# Fitting a minibinder to a phenylalanine-rich helical patch

Covering a greasy helix flanked by charged and polar residues poses a chemical problem: a binder must exclude water from the aromatic rings while leaving the polar groups with partners. Here the target was a DUF1569 domain-containing protein from Flavobacteriaceae, and the binder had 77 residues in four helices. All structures and binding effects are computed estimates that would need experimental confirmation.

Target sequence: MPYPSIFEVATLAENKKRLDQLTPKTSPLWGKMSSAQMLAHLNKTYDTSRGKIRIEMDPFMHFFIKTFLKKTIVGNKPYPKNAKTNPYYLVTEIKDFEEEKSKLLQNMQWAFEKGSDYFEGRLTRSFGHLTAKEWSNLFQKHLDHHFQQFGV

Starting binder: DREKLKKELIKLFPESSDEEDKEKFLRKLDKVFEIQDQDLSEEELKKIAKEFIKLLSLVNPRKAEIVKRMFDMFNGQ

Computed backbone of the complex, before any changes:
């Protein structure tokens, strides 16, 4: 049940292996995203965490997410299949598959190189402070969910 | 902060709300603030969230739909 830590080399290697199985033509088992759009969606989570982009939500939405969704998002249970994409993170534009793949590789490498000490206790806008384990779950569950969505 | 959030939420009421529905929602909100200090299970949180969304829908259906979409994304249905 527990997800592997993104801060371990074996986890990084397995995620890279799964990513290498994708092609621009790989179709999802559910939902409507292209493979390139799915990669861009994953990259948006990293970009937000790295401070490269800011997703605007009103204070009530941050409160609701922190109060009711945090444990589910950063906990050990997988996301449900066929869930609609978070509208704040939705990608509908045409995307370049190779560009998004390269960016995701860089993002996964970045999180691995920063390590658990960097992430421990860092503040988020919607979850408050997260432990390194919660950060690892945040990224790993999201990767695993969408890799499964695309059969890899 | 709770008071700042309450002021934001009062702005939601002018659209359509009955005073009794407003009071039900505010009482639920106060209970929700209390659970932020508690370590509730995922199942307990889901139950409370569903009740909260239902009451929110009585005072602001548009906001409730957005919140329900977020809730369903991570909890199914």
């Amino acid at each position: 049940m527990p997800y592997p830590s993104i801060f371990e080399v074996a986890t990084l290697a397995e995620n890279k292996k799964r990513l290498d199985q994708l092609t621009p033509k790989t179709s999802p088992l559910w939902g409507k995203m292209s493979s390139a759009q799915m990669l861009a969606h994953l990259n948006k989570t990293y970009d937000t965490s790295r401070g490269k982009i800011r997703i605007e939500m009103d204070p009530f939405m941050h409160f609701f997410i922190k109060t009711f969704l945090k444990k589910t998002i950063v906990g050990n249970k997988p996301y449900p299949k066929n869930a609609k994409t978070n509208p704040y993170y939705l990608v509908t534009e045409i995307k370049d598959f190779e560009e998004e793949k390269s960016k995701l590789l860089q993002n996964m490498q970045w999180a691995f190189e920063k390590g658990s000490d960097y992430f421990e206790g860092r503040l988020t806008r919607s979850f408050g402070h997260l432990t390194a384990k919660e950060w690892s779950n945040l990224f790993q569950k999201h990767l695993d969910h969408h890799f499964q969505q695309f059969g890899v | 902060d709770r008071e700042k959030l309450k002021k934001e939420l009062i702005k939601l009421f002018p659209e359509s709300s009955d005073e009794e529905d407003k009071e039900k929602f505010l009482r639920k909100l106060d209970k929700v603030f209390e659970i932020q200090d508690q370590d509730l299970s995922e199942e307990e949180l889901k139950k409370i969230a569903k009740e909260f969304i239902k009451l929110l829908s009585l005072v602001n259906p548009r906001k409730a739909e957005i919140v329900k979409r977020m809730f369903d994304m991570f909890n199914g249905q």

Each design edited the binder of the incumbent, the best design so far, and was compared with it.

## L45->F

Binder L45, in helix 3, lay against target K71. Computationally, the edited binder bound less well than the incumbent. The ring contacted target F68 instead, and binder D39 and L40 lost their salt bridge and backbone hydrogen bond to target K71. The extra bulk probably disturbed that polar anchor.

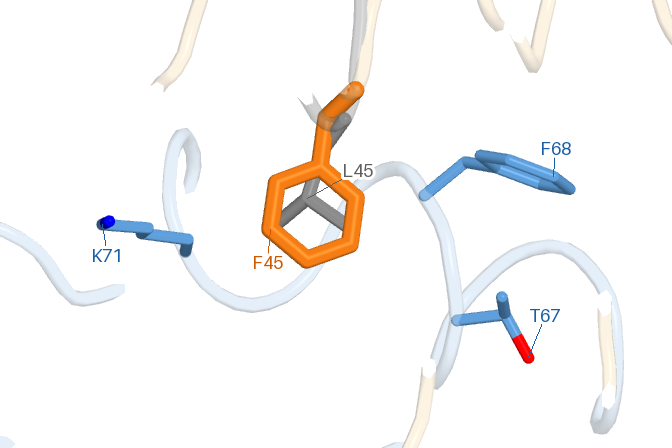
L45->F beside target T67, F68 and K71, with the old side chain gray, the new one orange and target residues blue. These views use one predicted model apiece and draw its polar contacts as dashes; the description keeps to bonds found in a majority of the models.

## D39->E + A49->I

Binder loop residue D39 paired with target K71, and A49 in helix 3 touched target F68. Predicted binding fell sharply, and no reliable complex emerged. Isoleucine may have crowded alanine's space, though the longer acid could also have contributed.

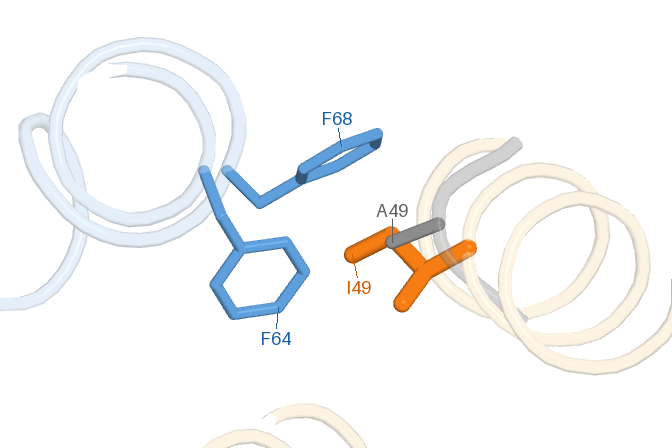
A49->I beside target F64 and F68.

## K63->Y + F74->Y

In helix 4, binder K63 formed a salt bridge with target D58 and touched F60, while binder F74 met target L69, I73 and Y79. Predicted affinity improved, making this the incumbent. Binder Y63 hydrogen-bonded to target D58 and packed against it and F60, and binder Y74 kept the old ring's partners. Tyrosine plausibly suits borders between polar and greasy surface, but neither edit was tested alone.

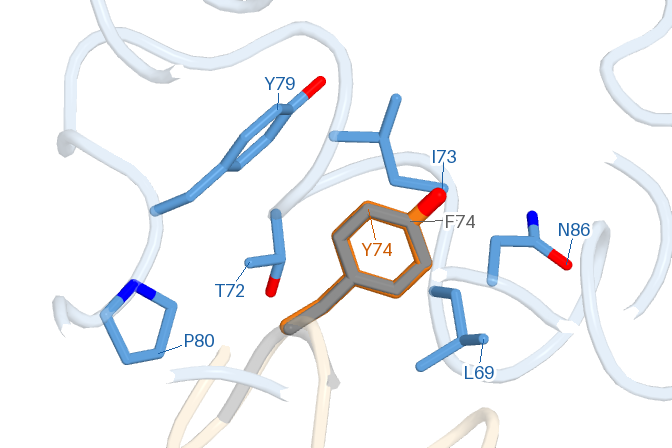
F74->Y among target L69, T72, I73, Y79, P80 and N86.

## I48->A + D72->E

Binder I48 rested on target F68, and binder D72 had no steady partner. The modelled result was a wash, so the incumbent stayed. The alanine only grazed target F68, as the glutamate did target P80. Other binder residues around that ring may have made the isoleucine dispensable.

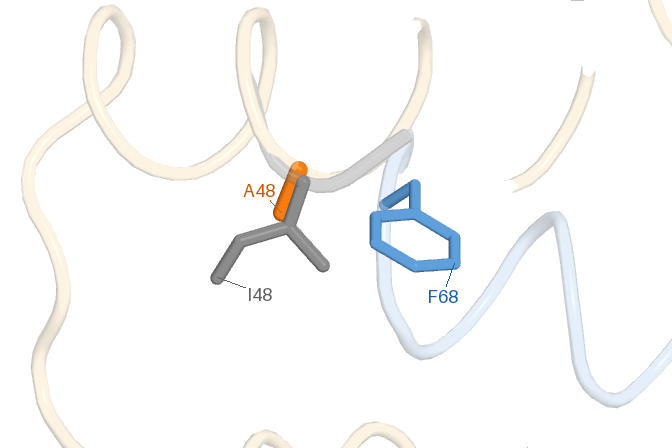
I48->A beside target F68.

## E42->W + A49->D

Binder E42 touched target K71 and formed a salt bridge with K77, while binder A49 sat against target F64 and F68. These edits seemed to hurt predicted binding badly. The pose shifted: tryptophan reached target T72, K77, Y79 and P80, aspartate found no steady partner, and binder L29 and V32 left target F63. Burying a carboxylate against phenylalanines is costly, which may explain the shift, although the salt bridge was lost too.

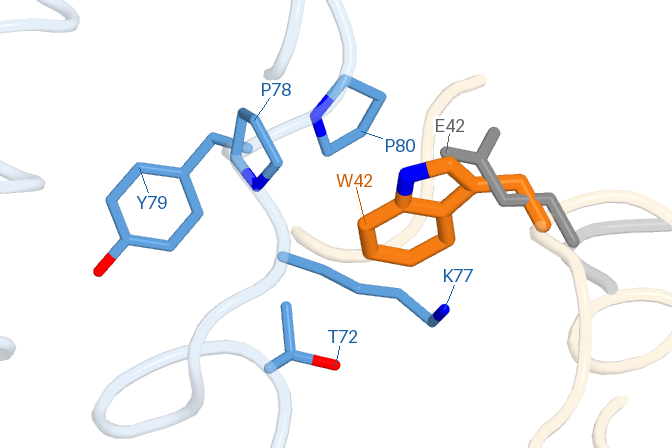
E42->W near target T72, K77, Y79 and P80, with the old binder laid onto the new pose.

## I35->E

Binder I35, in helix 2, contacted target T67 and F68. Computationally, the variant bound comparably to the incumbent and was not kept. Glutamate made no steady contact, suggesting an edge position where a charge can escape into water.

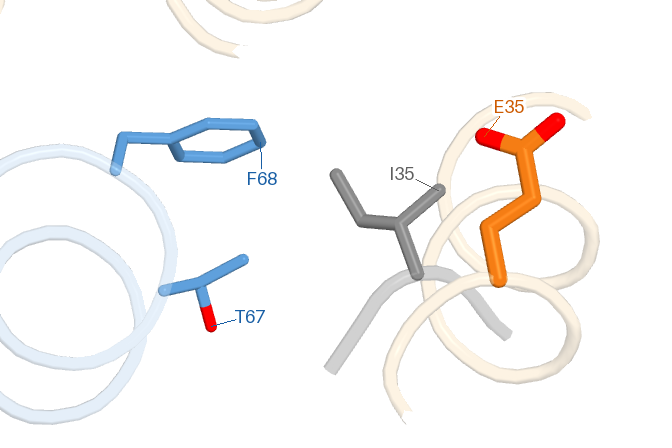
I35->E beside target T67 and F68.

## Y74->T

Binder Y74 lay against target L69, I73 and Y79. Predicted binding was essentially unchanged, and the tyrosine stayed. Threonine kept target L69 and I73 and traded Y79 for T72, so a ring seemed optional here.

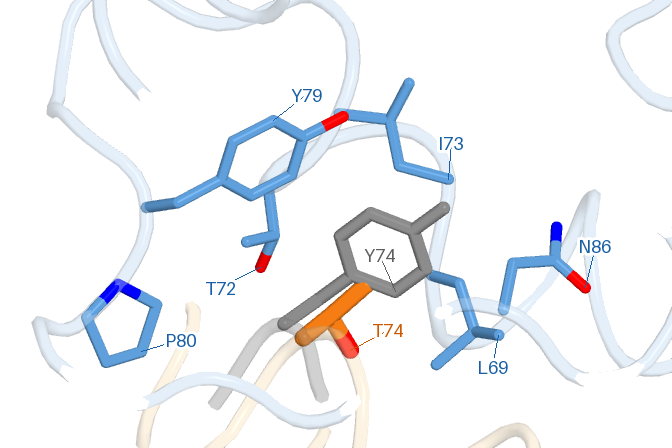
Y74->T among target L69, T72, I73, Y79, P80 and N86.

## M70->F + M73->I

Binder M70 touched target M61, I65, N86 and Y88, and binder M73 followed the target's K84–N86 loop. Predicted affinity did not depart from the incumbent's, and neither edit was retained. Phenylalanine exchanged target I65 for P87, while isoleucine held target K84 and N86. Both replacements may have been adequate, or their effects may have cancelled.

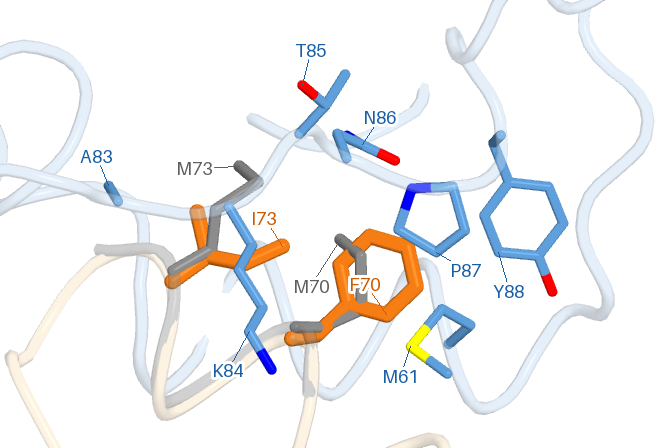
M70->F + M73->I against target M61 and the A83–Y88 loop.

## L5->Q + F52->L

Binder L5, in helix 1, touched target P59 and F63, and binder F52 met target F60 and F64. The prediction was a probable wash, leaving the incumbent in place. Glutamine merely brushed target F63, while leucine contacted target F60 and F68, apparently supplying enough nonpolar surface.

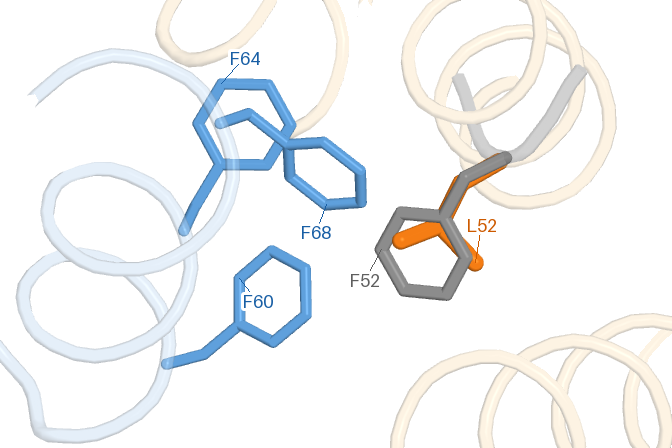
F52->L among target F60, F64 and F68.

## V67->A + M70->Y

Binder V67 touched target F64, and binder M70 spanned target M61, I65, N86 and Y88. The pair seemed to hurt computed binding. Both replacements kept those partners, but binder A49 and F71 lost target F64. Packing around that ring may have loosened through either edit.

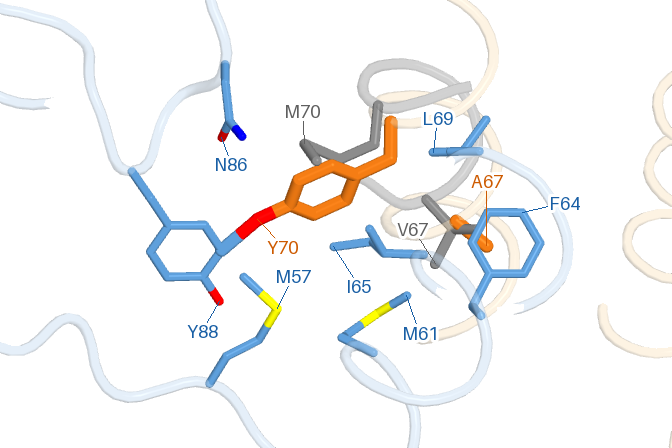
V67->A + M70->Y near target M61, F64, I65, N86 and Y88.

## L29->F + F71->K

Binder L29 lay on target F63, and binder F71 on target F64. Computationally, this design bound far worse than the incumbent. Neither replacement made steady contact, and binder A49 and V67 also left target F64. Lysine is a poor substitute beside a buried ring, though the larger residue at 29 may have interfered too.

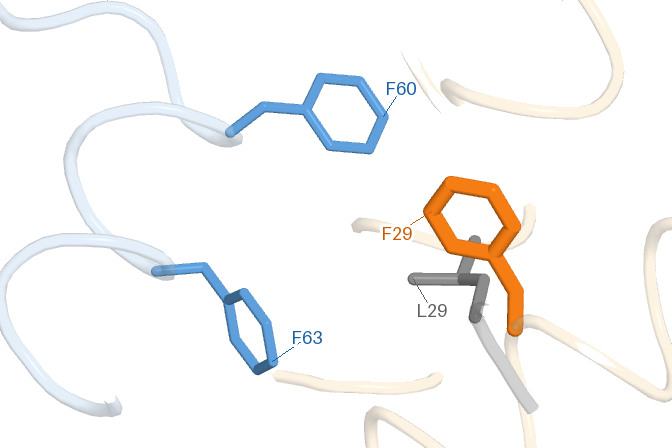
L29->F near target F60 and F63.

## S41->G

Binder loop residue S41 only skimmed target K71. Modelled binding stayed about level, so the edit was dropped. Glycine was equally marginal, suggesting that the serine side chain contributed little.

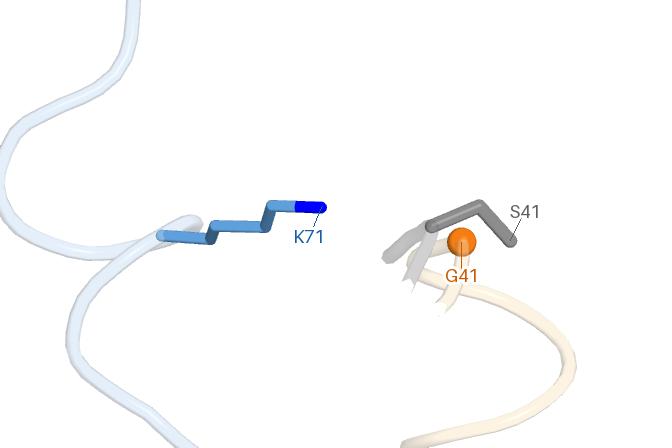
S41->G near target K71.

## A49->I + Y74->K

Binder A49 contacted target F64 and F68, and binder Y74 contacted target L69, I73 and Y79. Predicted affinity declined steeply, with no dependable pose. Isoleucine at 49 had now featured in both unresolved complexes, pointing to crowding, although lysine beside nonpolar residues could have added a penalty.

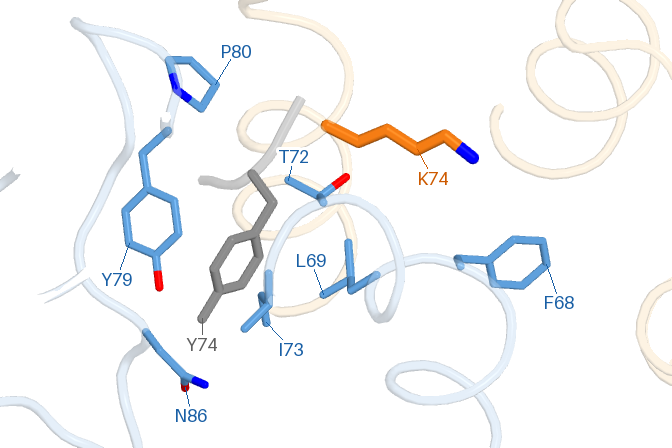
Y74->K near target L69, I73 and Y79.

## L5->E + E8->K

Binder L5 and E8 both touched target P59, and L5 also reached target F63. This was a probable wash in the model and was not adopted. Neither new residue held a contact, while binder L12 picked up target F60. The start of helix 1 appeared peripheral.

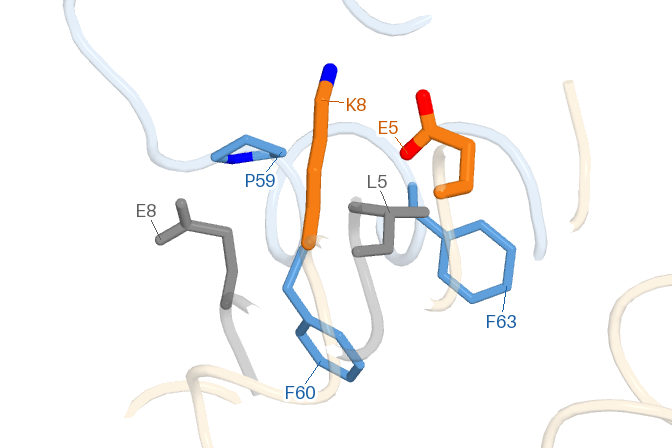
L5->E + E8->K near target P59, F60 and F63.

## L56->I + Y63->S

Binder L56 grazed target F60, while binder Y63 covered target D58 and F60 and hydrogen-bonded to D58. The change seemed to weaken predicted binding. Isoleucine reached target F60 and F64, and serine kept the hydrogen bond but traded the ring's packing for target M61. Binder D39 and L40 also released target K71. A hydroxyl alone may not replace tyrosine, but the isoleucine confounds that reading.

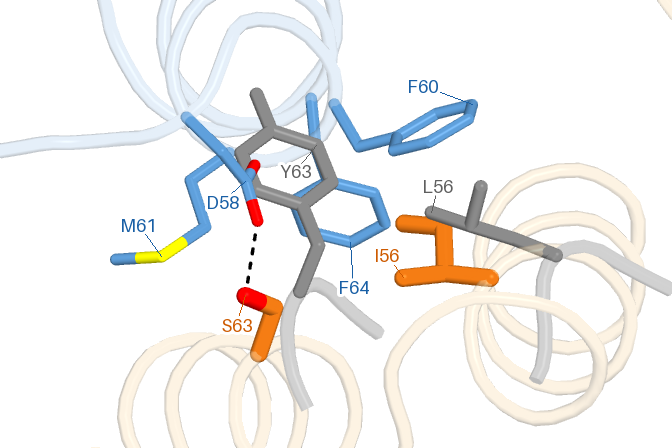
L56->I + Y63->S near target D58, F60, M61 and F64, with the old binder laid onto the new pose.

## A49->K + M73->R

Binder A49 faced target F64 and F68, and binder M73 ran along target K84–N86. Computationally, the variant fared far worse than the incumbent and gave no trustworthy pose. Lysine again enlarged position 49, a likely clash, while arginine near target K84 might have added repulsion.

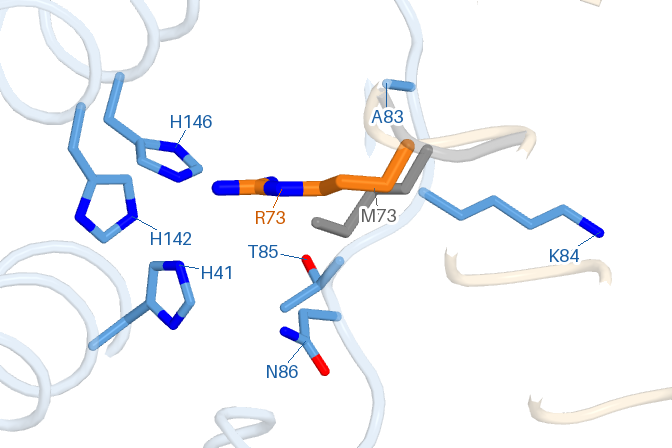
M73->R near target K84, T85 and N86.

## L9->F + A49->G

Binder L9 touched target F60, and binder A49 touched target F64 and F68. Predicted binding improved, and this became the incumbent. The new ring spanned target P59, F60 and F63, while glycine scarcely met target F68. Binder L12 and F25 gained target F60 as binder L5 withdrew. Broader aromatic coverage, relief of crowding, or both could account for the gain.

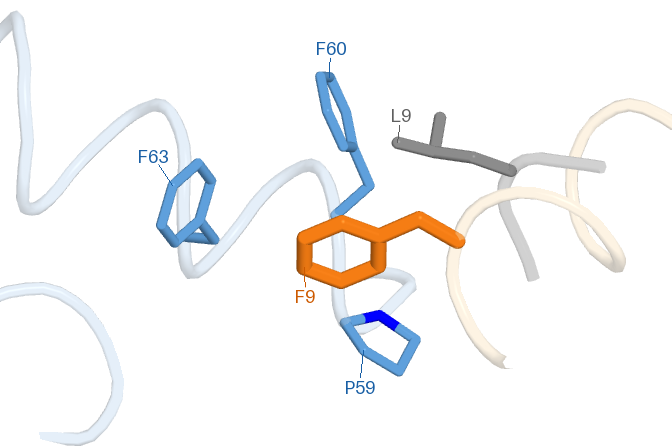
L9->F against target P59, F60 and F63.

## M73->I

Binder M73 now touched target T85 and N86. Predicted affinity rose, giving a new incumbent. Isoleucine contacted target K84 and N86, and neighbouring binder Y74 gained target T72 and a hydrogen bond to N86. The shorter, stiffer side chain may have helped seat that tyrosine. The earlier neutral result included M70->F and a different background, either of which could have masked a benefit.

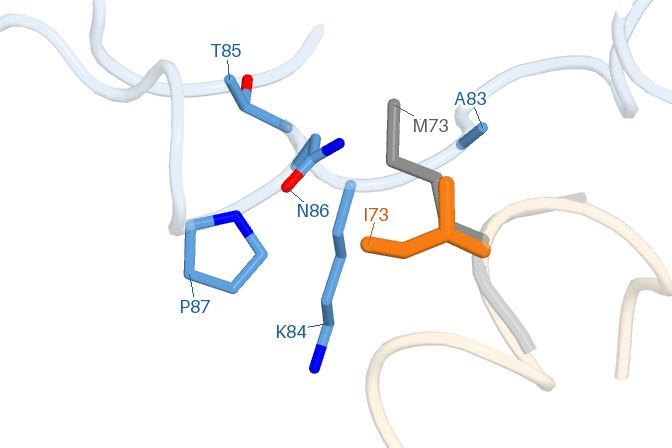
M73->I against the target's A83–P87 loop.

## F52->Y + Y63->K

Binder F52 contacted target F60, F63, F64 and F68, while binder Y63 lay on target D58 and F60. The model indicated a probable impairment, so the incumbent stood. Binder Y52 hydrogen-bonded to the backbone of target F60 and lysine restored the salt bridge to target D58, but binder F9 lost target P59 and F63. The new polar interactions apparently did not repay the disturbed packing, whichever edit caused it.

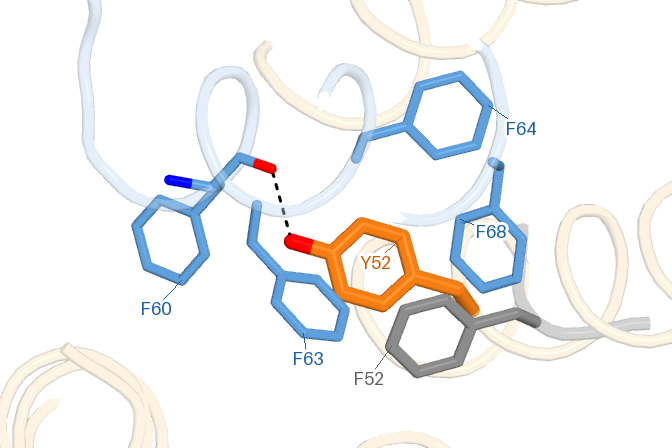
F52->Y among target F60, F63, F64 and F68.

## What this target wants from a binder

The best design carried L9->F + A49->G + K63->Y + M73->I + F74->Y. It was predicted to bind far better than the start, with a confidently modelled interface.

Final binder: DREKLKKEFIKLFPESSDEEDKEKFLRKLDKVFEIQDQDLSEEELKKIGKEFIKLLSLVNPRYAEIVKRMFDIYNGQ

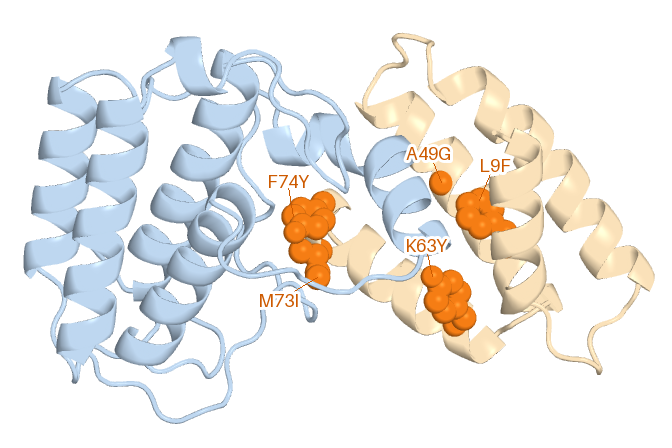
The final complex, with the target pale blue, the binder pale orange and changed side chains as orange spheres.

The predictions favor nonpolar coverage of target F60, F63, F64 and F68, supplied by binder F9, L29, V32, F52, V67 and F71, with leucine apparently tolerated at 52. Binder position 49 was best kept tiny: every design with a larger residue there fared far worse, although each carried a second edit.

At the borders, the predictions favor binder Y63 against target D58 and F60, and binder D39 and the L40 backbone holding target K71, with leucine rather than phenylalanine at nearby 45. Along the target's K84–Y88 loop they favor a nonpolar residue at binder 70 and isoleucine at 73, the only improvement isolated to one edit. Beside it, binder Y74 offered packing and a hydrogen bond, though threonine had done about as well earlier.

Binder positions 5, 8, 35, 41 and 48 looked forgiving. The main things to avoid, by these predictions, are bulk at 49, charge against the central phenylalanines, and new contacts gained at the expense of the surrounding packing.